Researcher: This site on the sensor of an ECF-type sigma factor, from unclassified Bacteroidota, mixes nonpolar side chains with many charged ones. How does a minibinder cover the former while accommodating the latter?

The target sequence is: MKNSLLILFILLIASHEINAQPGKPTRERIESMKIGFLTERLNLNPEEAKVFWPVYNQFQNELNDVRKNRKENMRDAAENFDDMSDSDAEKFVDEELVFRQKELDIQKKYHPQLKKVLPAKKVARLYRAEEDFKRKLLEMIRERRDGMQQGPPMRKKP

The starting binder is: MTIKELEEKGEKASGYRGFLLYMLITFFRSDMSDEDYKDILEFALSMNEKEAKKIIPILLEVEAV

Co-folded model of the target and the binder:
Amino acid sequence: MKNSLLILFILLIASHEINAQPGKPTRERIESMKIGFLTERLNLNPEEAKVFWPVYNQFQNELNDVRKNRKENMRDAAENFDDMSDSDAEKFVDEELVFRQKELDIQKKYHPQLKKVLPAKKVARLYRAEEDFKRKLLEMIRERRDGMQQGPPMRKKP
Amino acid sequence: MTIKELEEKGEKASGYRGFLLYMLITFFRSDMSDEDYKDILEFALSMNEKEAKKIIPILLEVEAV
């Protein structure tokens, strides 16, 4: 499932790269890689690219607004986890469900707009490519871990 | 360790690590294969509080990607 590979990737990167690679925000690097990946997978011609990216970027901006509120709620819950009552936990779970509904609502809002700027086959390809991107990130982390474990000699892939 | 044993250890965890494990067990179990889920639980259980505190904000920044 798409979220499991992304979660694994985030955990692996954060534990191994944040402390070793200052000044290179993980989010910005991943977003740049995603843009390149989608460009290749959608095989956008210049006319499609001109109308697709403004719509897709607006879609991502609305998702980011919703996710900002989620980040604040999750940070508060993380900081107070040991002191959470059952009532606090119930409220946190209810808010997570509200977040997921808002994300779905935004997806539904932008789905017809994406269909106006891309052929239907490329809209389906967009959704598949987003899933494939998350898998690609995990594979890249596994390759880096294998190389780190073997040291300076040439890395051997299993 | 079995997934059930890992989940039992995760439910006893406290602090930031405890929160991370709570999220994984409660919200993300159904999104994963058993193999991926086991790997993620083992990785999360291996963290100390300093590591977990640094990871949670980054998880929130990157989850949208």
């Amino acid at each position: 499932m798409k979220n499991s590979l992304l979660i694994l990737f985030i955990l692996l990167i954060a534990s191994h790269e944040i402390n070793a690679q200052p000044g290179k925000p993980t989010r910005e690097r991943i977003e740049s890689m995603k843009i390149g990946f989608l460009t290749e997978r959608l095989n956008l011609n210049p006319e499609e690219a001109k109308v697709f990216w403004p719509v897709y970027n607006q879609f991502q901006n609305e998702l980011n607004d919703v996710r900002k509120n989620r980040k604040e709620n999750m940070r508060d819950a993380a900081e107070n986890f040991d002191d959470m009552s059952d009532s606090d936990a119930e409220k946190f779970v209810d808010e997570e469900l509200v977040f997921r509904q808002k994300e779905l609502d935004i997806q539904k809002k932008y789905h017809p707009q994406l269909k106006k700027v891309l052929p239907a086959k490329k809209v389906a390809r967009l959704y598949r490519a987003e899933e494939d991107f998350k898998r690609k990130l995990l594979e890249m982390i596994r390759e880096r871990r294998d190389g780190m474990q073997q040291g300076p000699p040439m890395r051997k892939k299993p | 360790m079995t997934i059930k044993e890992l989940e039992e250890k995760g439910e006893k965890a406290s602090g930031y690590r405890g929160f991370l494990l709570y999220m994984l067990i409660t919200f993300f179990r159904s999104d994963m294969s058993d193999e991926d889920y086991k790997d993620i639980l083992e990785f999360a259980l291996s963290m100390n509080e300093k590591e977990a505190k640094k990871i949670i904000p980054i998880l929130l920044e990157v989850e949208a990607v």

Modeller: We can compare variants, each built on the current lead, the best design so far. All structures and outcomes here are predictions, not measurements.

Researcher: What does F43->T do to the binder?

Modeller: F43 rests against target L11, L12 and S15. The variant ranks lower, with no reliable pose. Threonine may be too small for that patch in this arrangement.

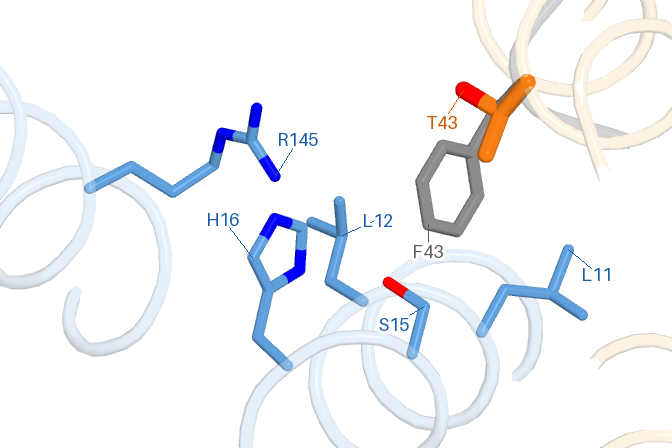
F43->T overlaid on the earlier pose near target L11, L12 and S15, with the old side chain gray, the new orange and target residues blue. Throughout, dashed lines are the polar contacts of just the one model drawn; the description keeps to bonds found in a majority of the models.

Researcher: And S14->R + F19->V + L60->Y?

Modeller: S14 grazes target D82, F19 contacts target A77, A78, F81 and F92, and L60 meets target K71 and M74. This ranks worse. Its placement is uncertain, and no single replacement can be blamed.

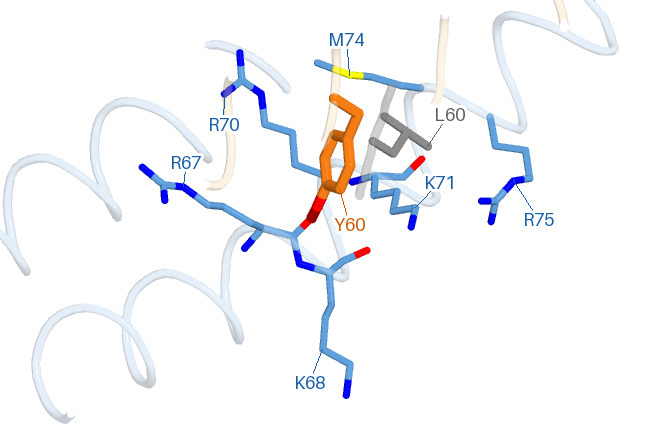
L60->Y near target K71, M74 and R75.

Researcher: What about F43->Y + V62->Q?

Modeller: F43 covers the target's L11 patch, and V62 touches target I10 and I30. Predicted binding is worse, without a dependable pose. Added polarity may suit these greasy contacts poorly.

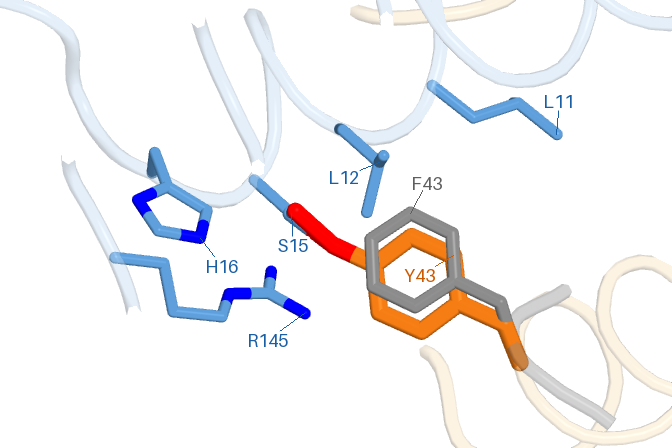
F43->Y near target L11, L12 and S15.

Researcher: F27->A + L59->P + E63->H?

Modeller: F27 contacts target F92, V93 and E96, L59 meets target I10, and E63 forms a salt bridge with target R70. The variant ranks lower and cannot be placed confidently. Proline may disrupt the binder's fourth helix, though its effect is not isolated.

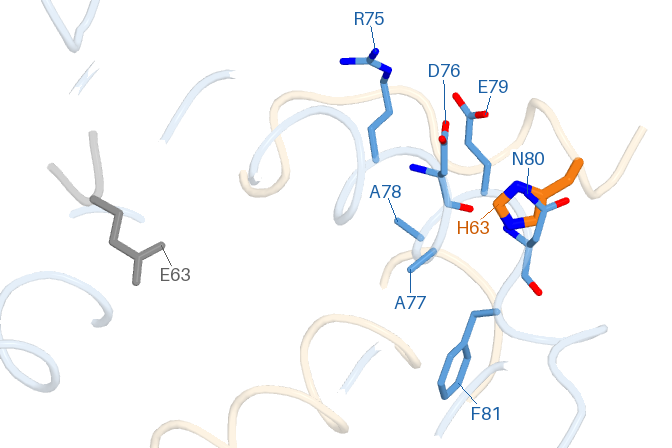
E63->H overlaid on the earlier pose, with target R75 through F81.

Researcher: How does F27->D + F43->S + E63->K fare?

Modeller: The phenylalanines cover the target's F92 and L11 patches, while E63 pairs with target R70. It ranks worse, leaving the pose unresolved. Lysine facing arginine is one possible cost.

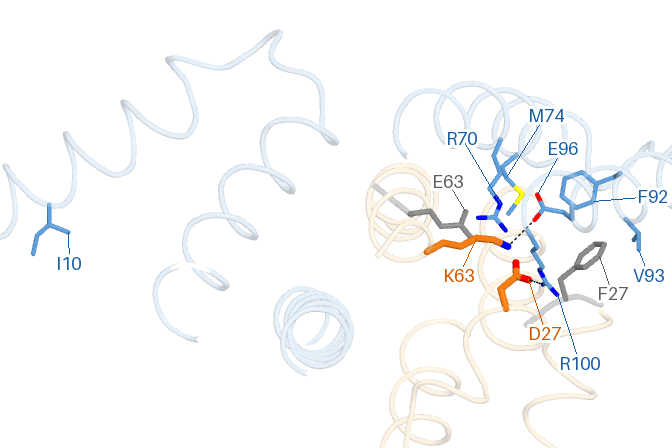
E63->K and F27->D with target R70, F92 and E96.

Researcher: And D31->E + L59->P + E61->R?

Modeller: D31 has a backbone hydrogen bond with target S4, L59 touches target I10, and E61 pairs with target R27 and K71. The combination is predicted to be damaging. No clear pose emerges; helix distortion and charge repulsion are both plausible.

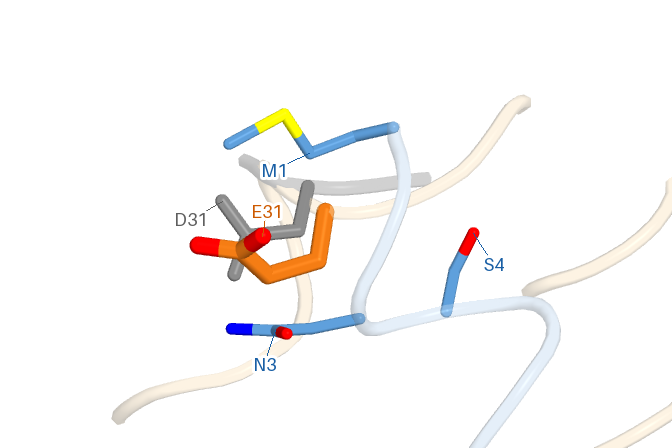
D31->E overlaid on the earlier pose near target N3 and S4.

Researcher: What about P57->N?

Modeller: P57, in the fourth helix, has no steady target contact. The variant ranks higher and becomes the current lead. The pose shifts, N57 brushes target R75, and binder V65 takes over from A64 in backbone hydrogen bonding to target R67. Removing proline probably steadies the helix.

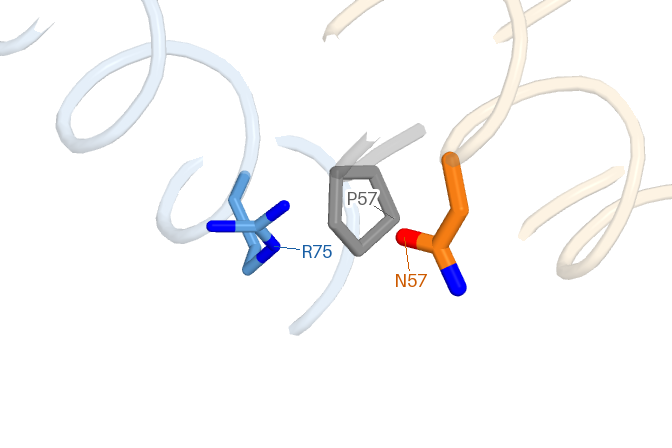
P57->N near target R75.

Researcher: F19->Y?

Modeller: F19, in the second helix, nestles among target A77, A78, F81 and F92. Tyrosine ranks far lower, with no trustworthy pose. This nonpolar pocket probably accommodates a hydroxyl poorly.

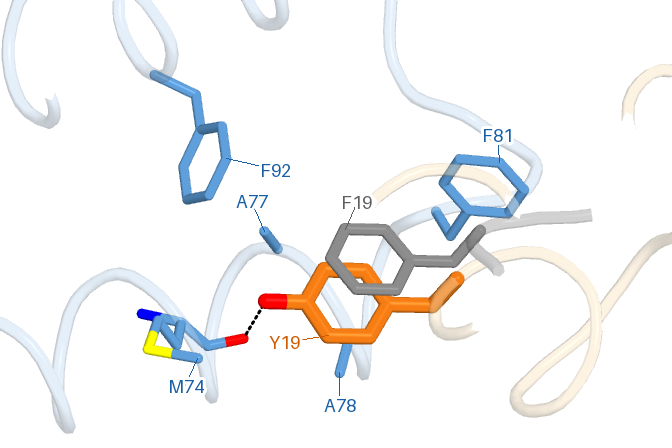
F19->Y among target M74, A77, A78, F81 and F92.

Researcher: And F27->D + F43->T + I55->M?

Modeller: In the current lead, these positions touch target V93, I13 and, faintly, L12, respectively. The modelled interface improves greatly, and all three carry forward. In a shifted pose, D27 forms a salt bridge with target R70 despite nearby target E96, T43 grazes target R145, and M55 has no steady partner. Binder M23 and F28 gain packing against target M74 and L138. F27->D and F43->T both appear in lower-ranked variants, so context seems to matter, and none earns sole credit.

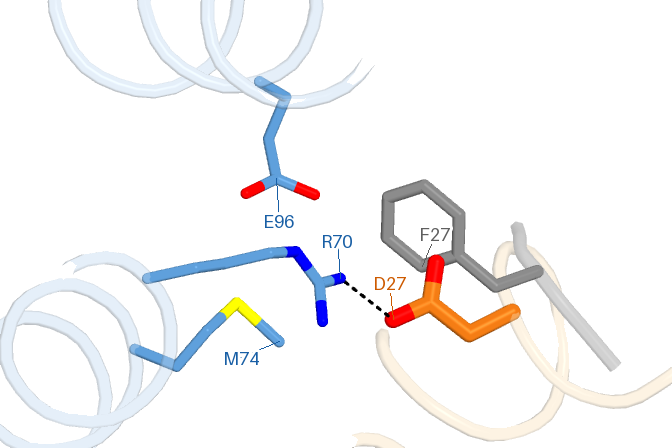
F27->D near target R70, M74 and E96, with the old binder overlaid on the new pose.

Researcher: What does F19->M do?

Modeller: F19 now contacts target M74 as well as A77, A78, F81 and F92. Methionine is predicted to bind far worse. It reaches the same residues, but the pose moves and contacts around the fourth helix are lost. The rigid ring may position the binder.

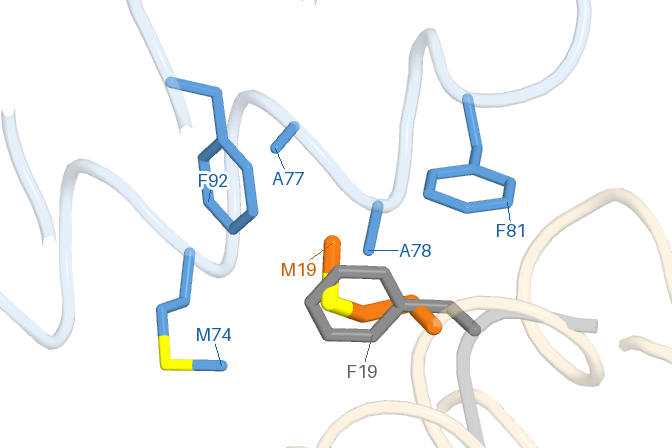
F19->M among target M74, F81 and F92.

Researcher: E11->L + F28->I + A64->D?

Modeller: E11 has no stable target contact, F28 lies against target K134 and L138, and A64 skims target R27, N64 and R67. This ranks far worse. D64 gains salt bridges to target R27 and K71, but the pose shifts, I28 disengages and binder D27 loses target R70. Those losses seem to outweigh the new pairs.

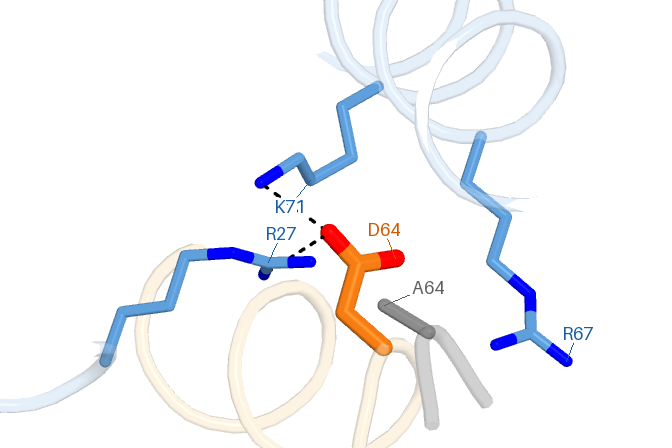
A64->D near target R27, R67 and K71.

Researcher: How about F28->E + V65->S?

Modeller: F28 covers target K134 and L138; terminal V65 touches target I30 and makes backbone hydrogen bonds with target K34 and R67. The modelled interface deteriorates sharply. The binder moves, leaving E28 skimming the target's N-terminus and S65 against target R27. Lost nonpolar packing is a likely cause.

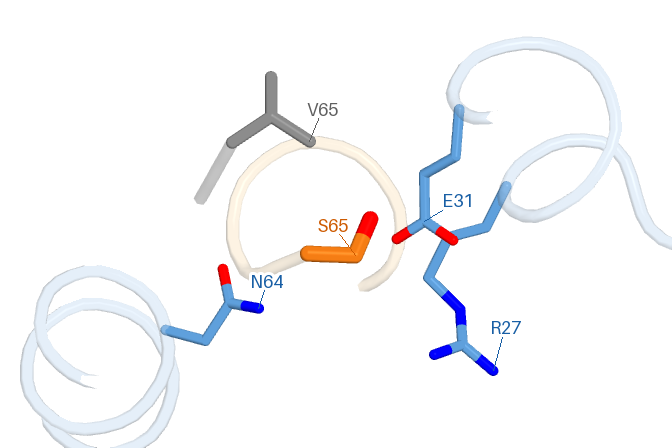
V65->S near target R27, E31 and N64, with the old binder overlaid on the new pose.

Researcher: And F28->Y + K54->M?

Modeller: F28 has those same partners, while K54 has no steady one. The pair ranks lower. Y28 keeps target L138 but not K134, and M54 reaches target E17. Reduced packing by the ring may contribute.

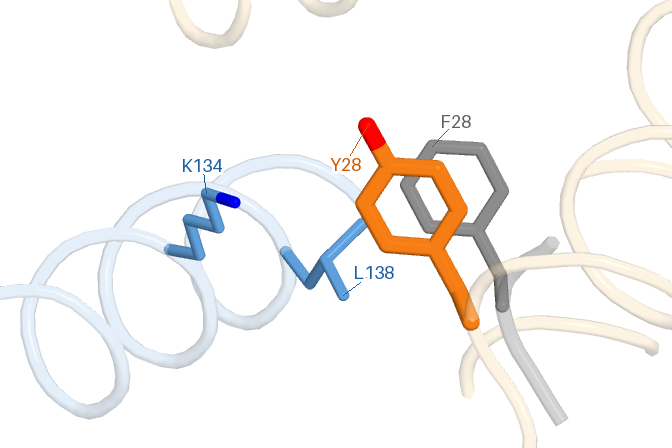
F28->Y near target K134 and L138.

Researcher: G18->Q?

Modeller: G18, in the second helix, lightly touches target F81. Glutamine is predicted to be very damaging, and no pose is reliable. There may be too little room for it.

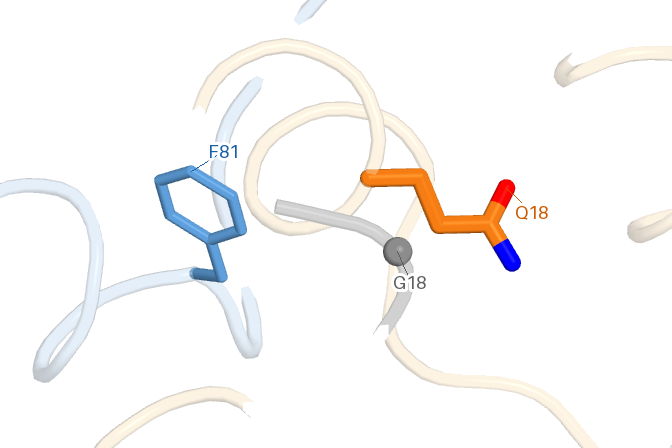
G18->Q near target F81.

Researcher: What about D39->S + V65->F?

Modeller: D39 lacks a steady partner, and V65 engages target I30, K34 and R67. This ranks worse. S39 stays unengaged, while F65 adds packing against target R27 and E31 but loses the backbone bond to target R67. The larger ring may seat the terminus less well.

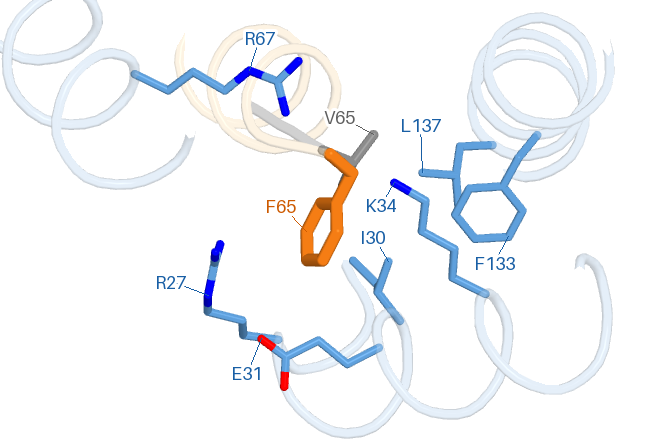
V65->F near target R27, I30, K34 and R67.

Researcher: L59->D?

Modeller: L59, in the fourth helix, now only grazes target L138. Aspartate ranks far lower, without a settled pose. So faint a contact does not explain this; leucine may support the binder's own fold.

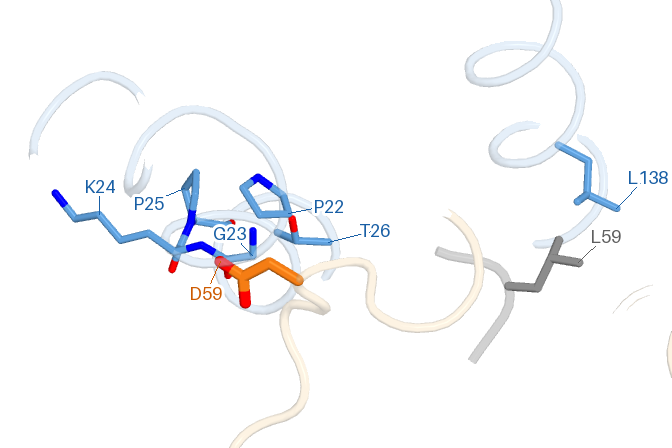
L59->D overlaid on the earlier pose, with target T26 and L138.

Researcher: And D36->R + I40->S?

Modeller: In the third helix, D36 brushes target R142 and I40 has no steady contact. The pair is predicted to be advantageous and becomes the current lead. R36 lies along target E139 and R142, forming a salt bridge with the former despite the latter's like charge. S40 stays unengaged, and binder D31 gains a salt bridge to target R135. Better charge pairing is plausible, though neither replacement is isolated.

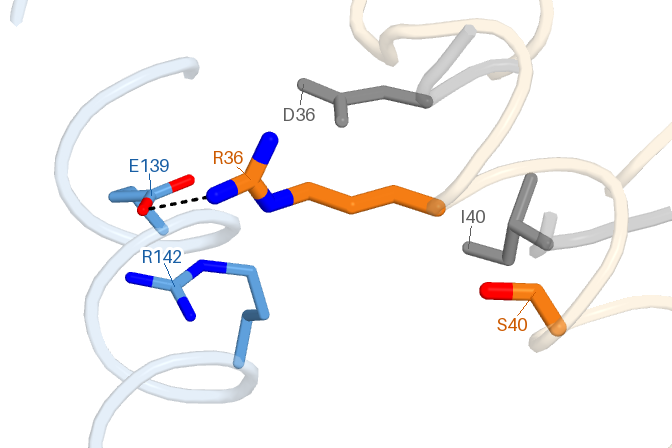
D36->R and I40->S with target E139 and R142.

Researcher: Y16->K + T43->F?

Modeller: Y16 rests on target A78 and E79, while T43 now has no steady partner. The variant ranks lower. In a shifted pose, K16 keeps target A78 and pairs with E79, and F43 meets target R145. The salt bridge may not repay the lost aromatic packing, but either replacement could be responsible.

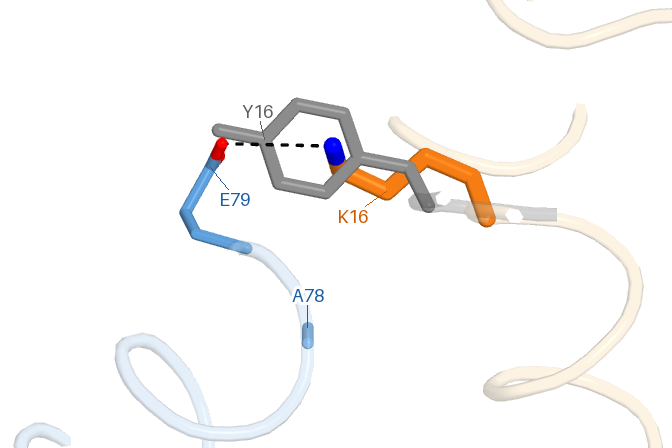
Y16->K near target A78 and E79.

Researcher: What does L59->M do?

Modeller: L59 makes only glancing contact with target L138. Predicted binding is far worse. M59 has no steady partner, the pose shifts, and binder D27 and F28 lose target R70, K134 and L138. Leucine's branched shape may help hold the binder's helices in place.

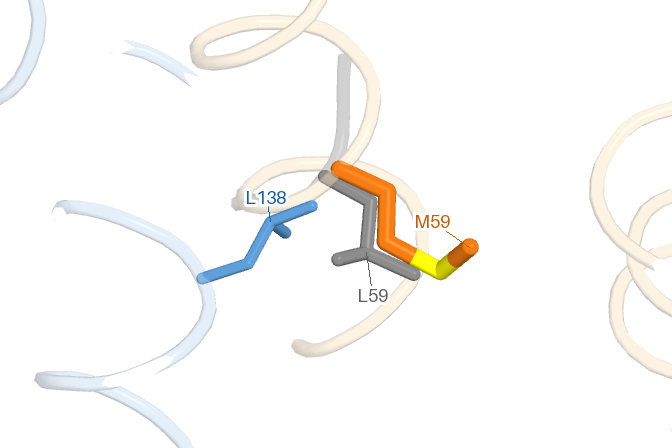
L59->M near target L138.

Researcher: Which design ranks best overall?

Modeller: The one carrying P57->N + F27->D + F43->T + I55->M + D36->R + I40->S. It ranks far higher than the start, and its interface is predicted with confidence.

Its sequence is: MTIKELEEKGEKASGYRGFLLYMLITDFRSDMSDERYKDSLETALSMNEKEAKKMINILLEVEAV

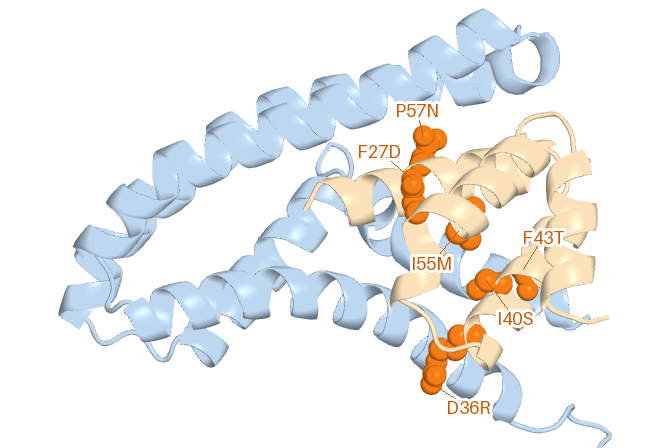
The final complex, with the target pale blue, the binder pale orange and side chains that differ from the start as orange spheres.

Researcher: So what does this target want from a binder?

Modeller: The predictions favor nonpolar anchors: phenylalanine at binder position 19 against target M74, A77, A78, F81 and F92, and another at 28 against target K134 and L138. Binder Y16, M23, L60, V62 and V65 extend the packing. Around them, binder D27 and E63 pair with target R70, D31 with target K134 and R135, R36 with target E139, D39 with target R145, and E61 with target K71. Most of these roles are inferred from contacts or combined replacements.

Single replacements support binder G18, F19, L59 and N57, which now hydrogen bonds to target R75. The predictions favor avoiding proline in the fourth helix, bulk at binder position 18, even similar substitutes at 19 and 59, and new salt bridges that come at the expense of aromatic packing.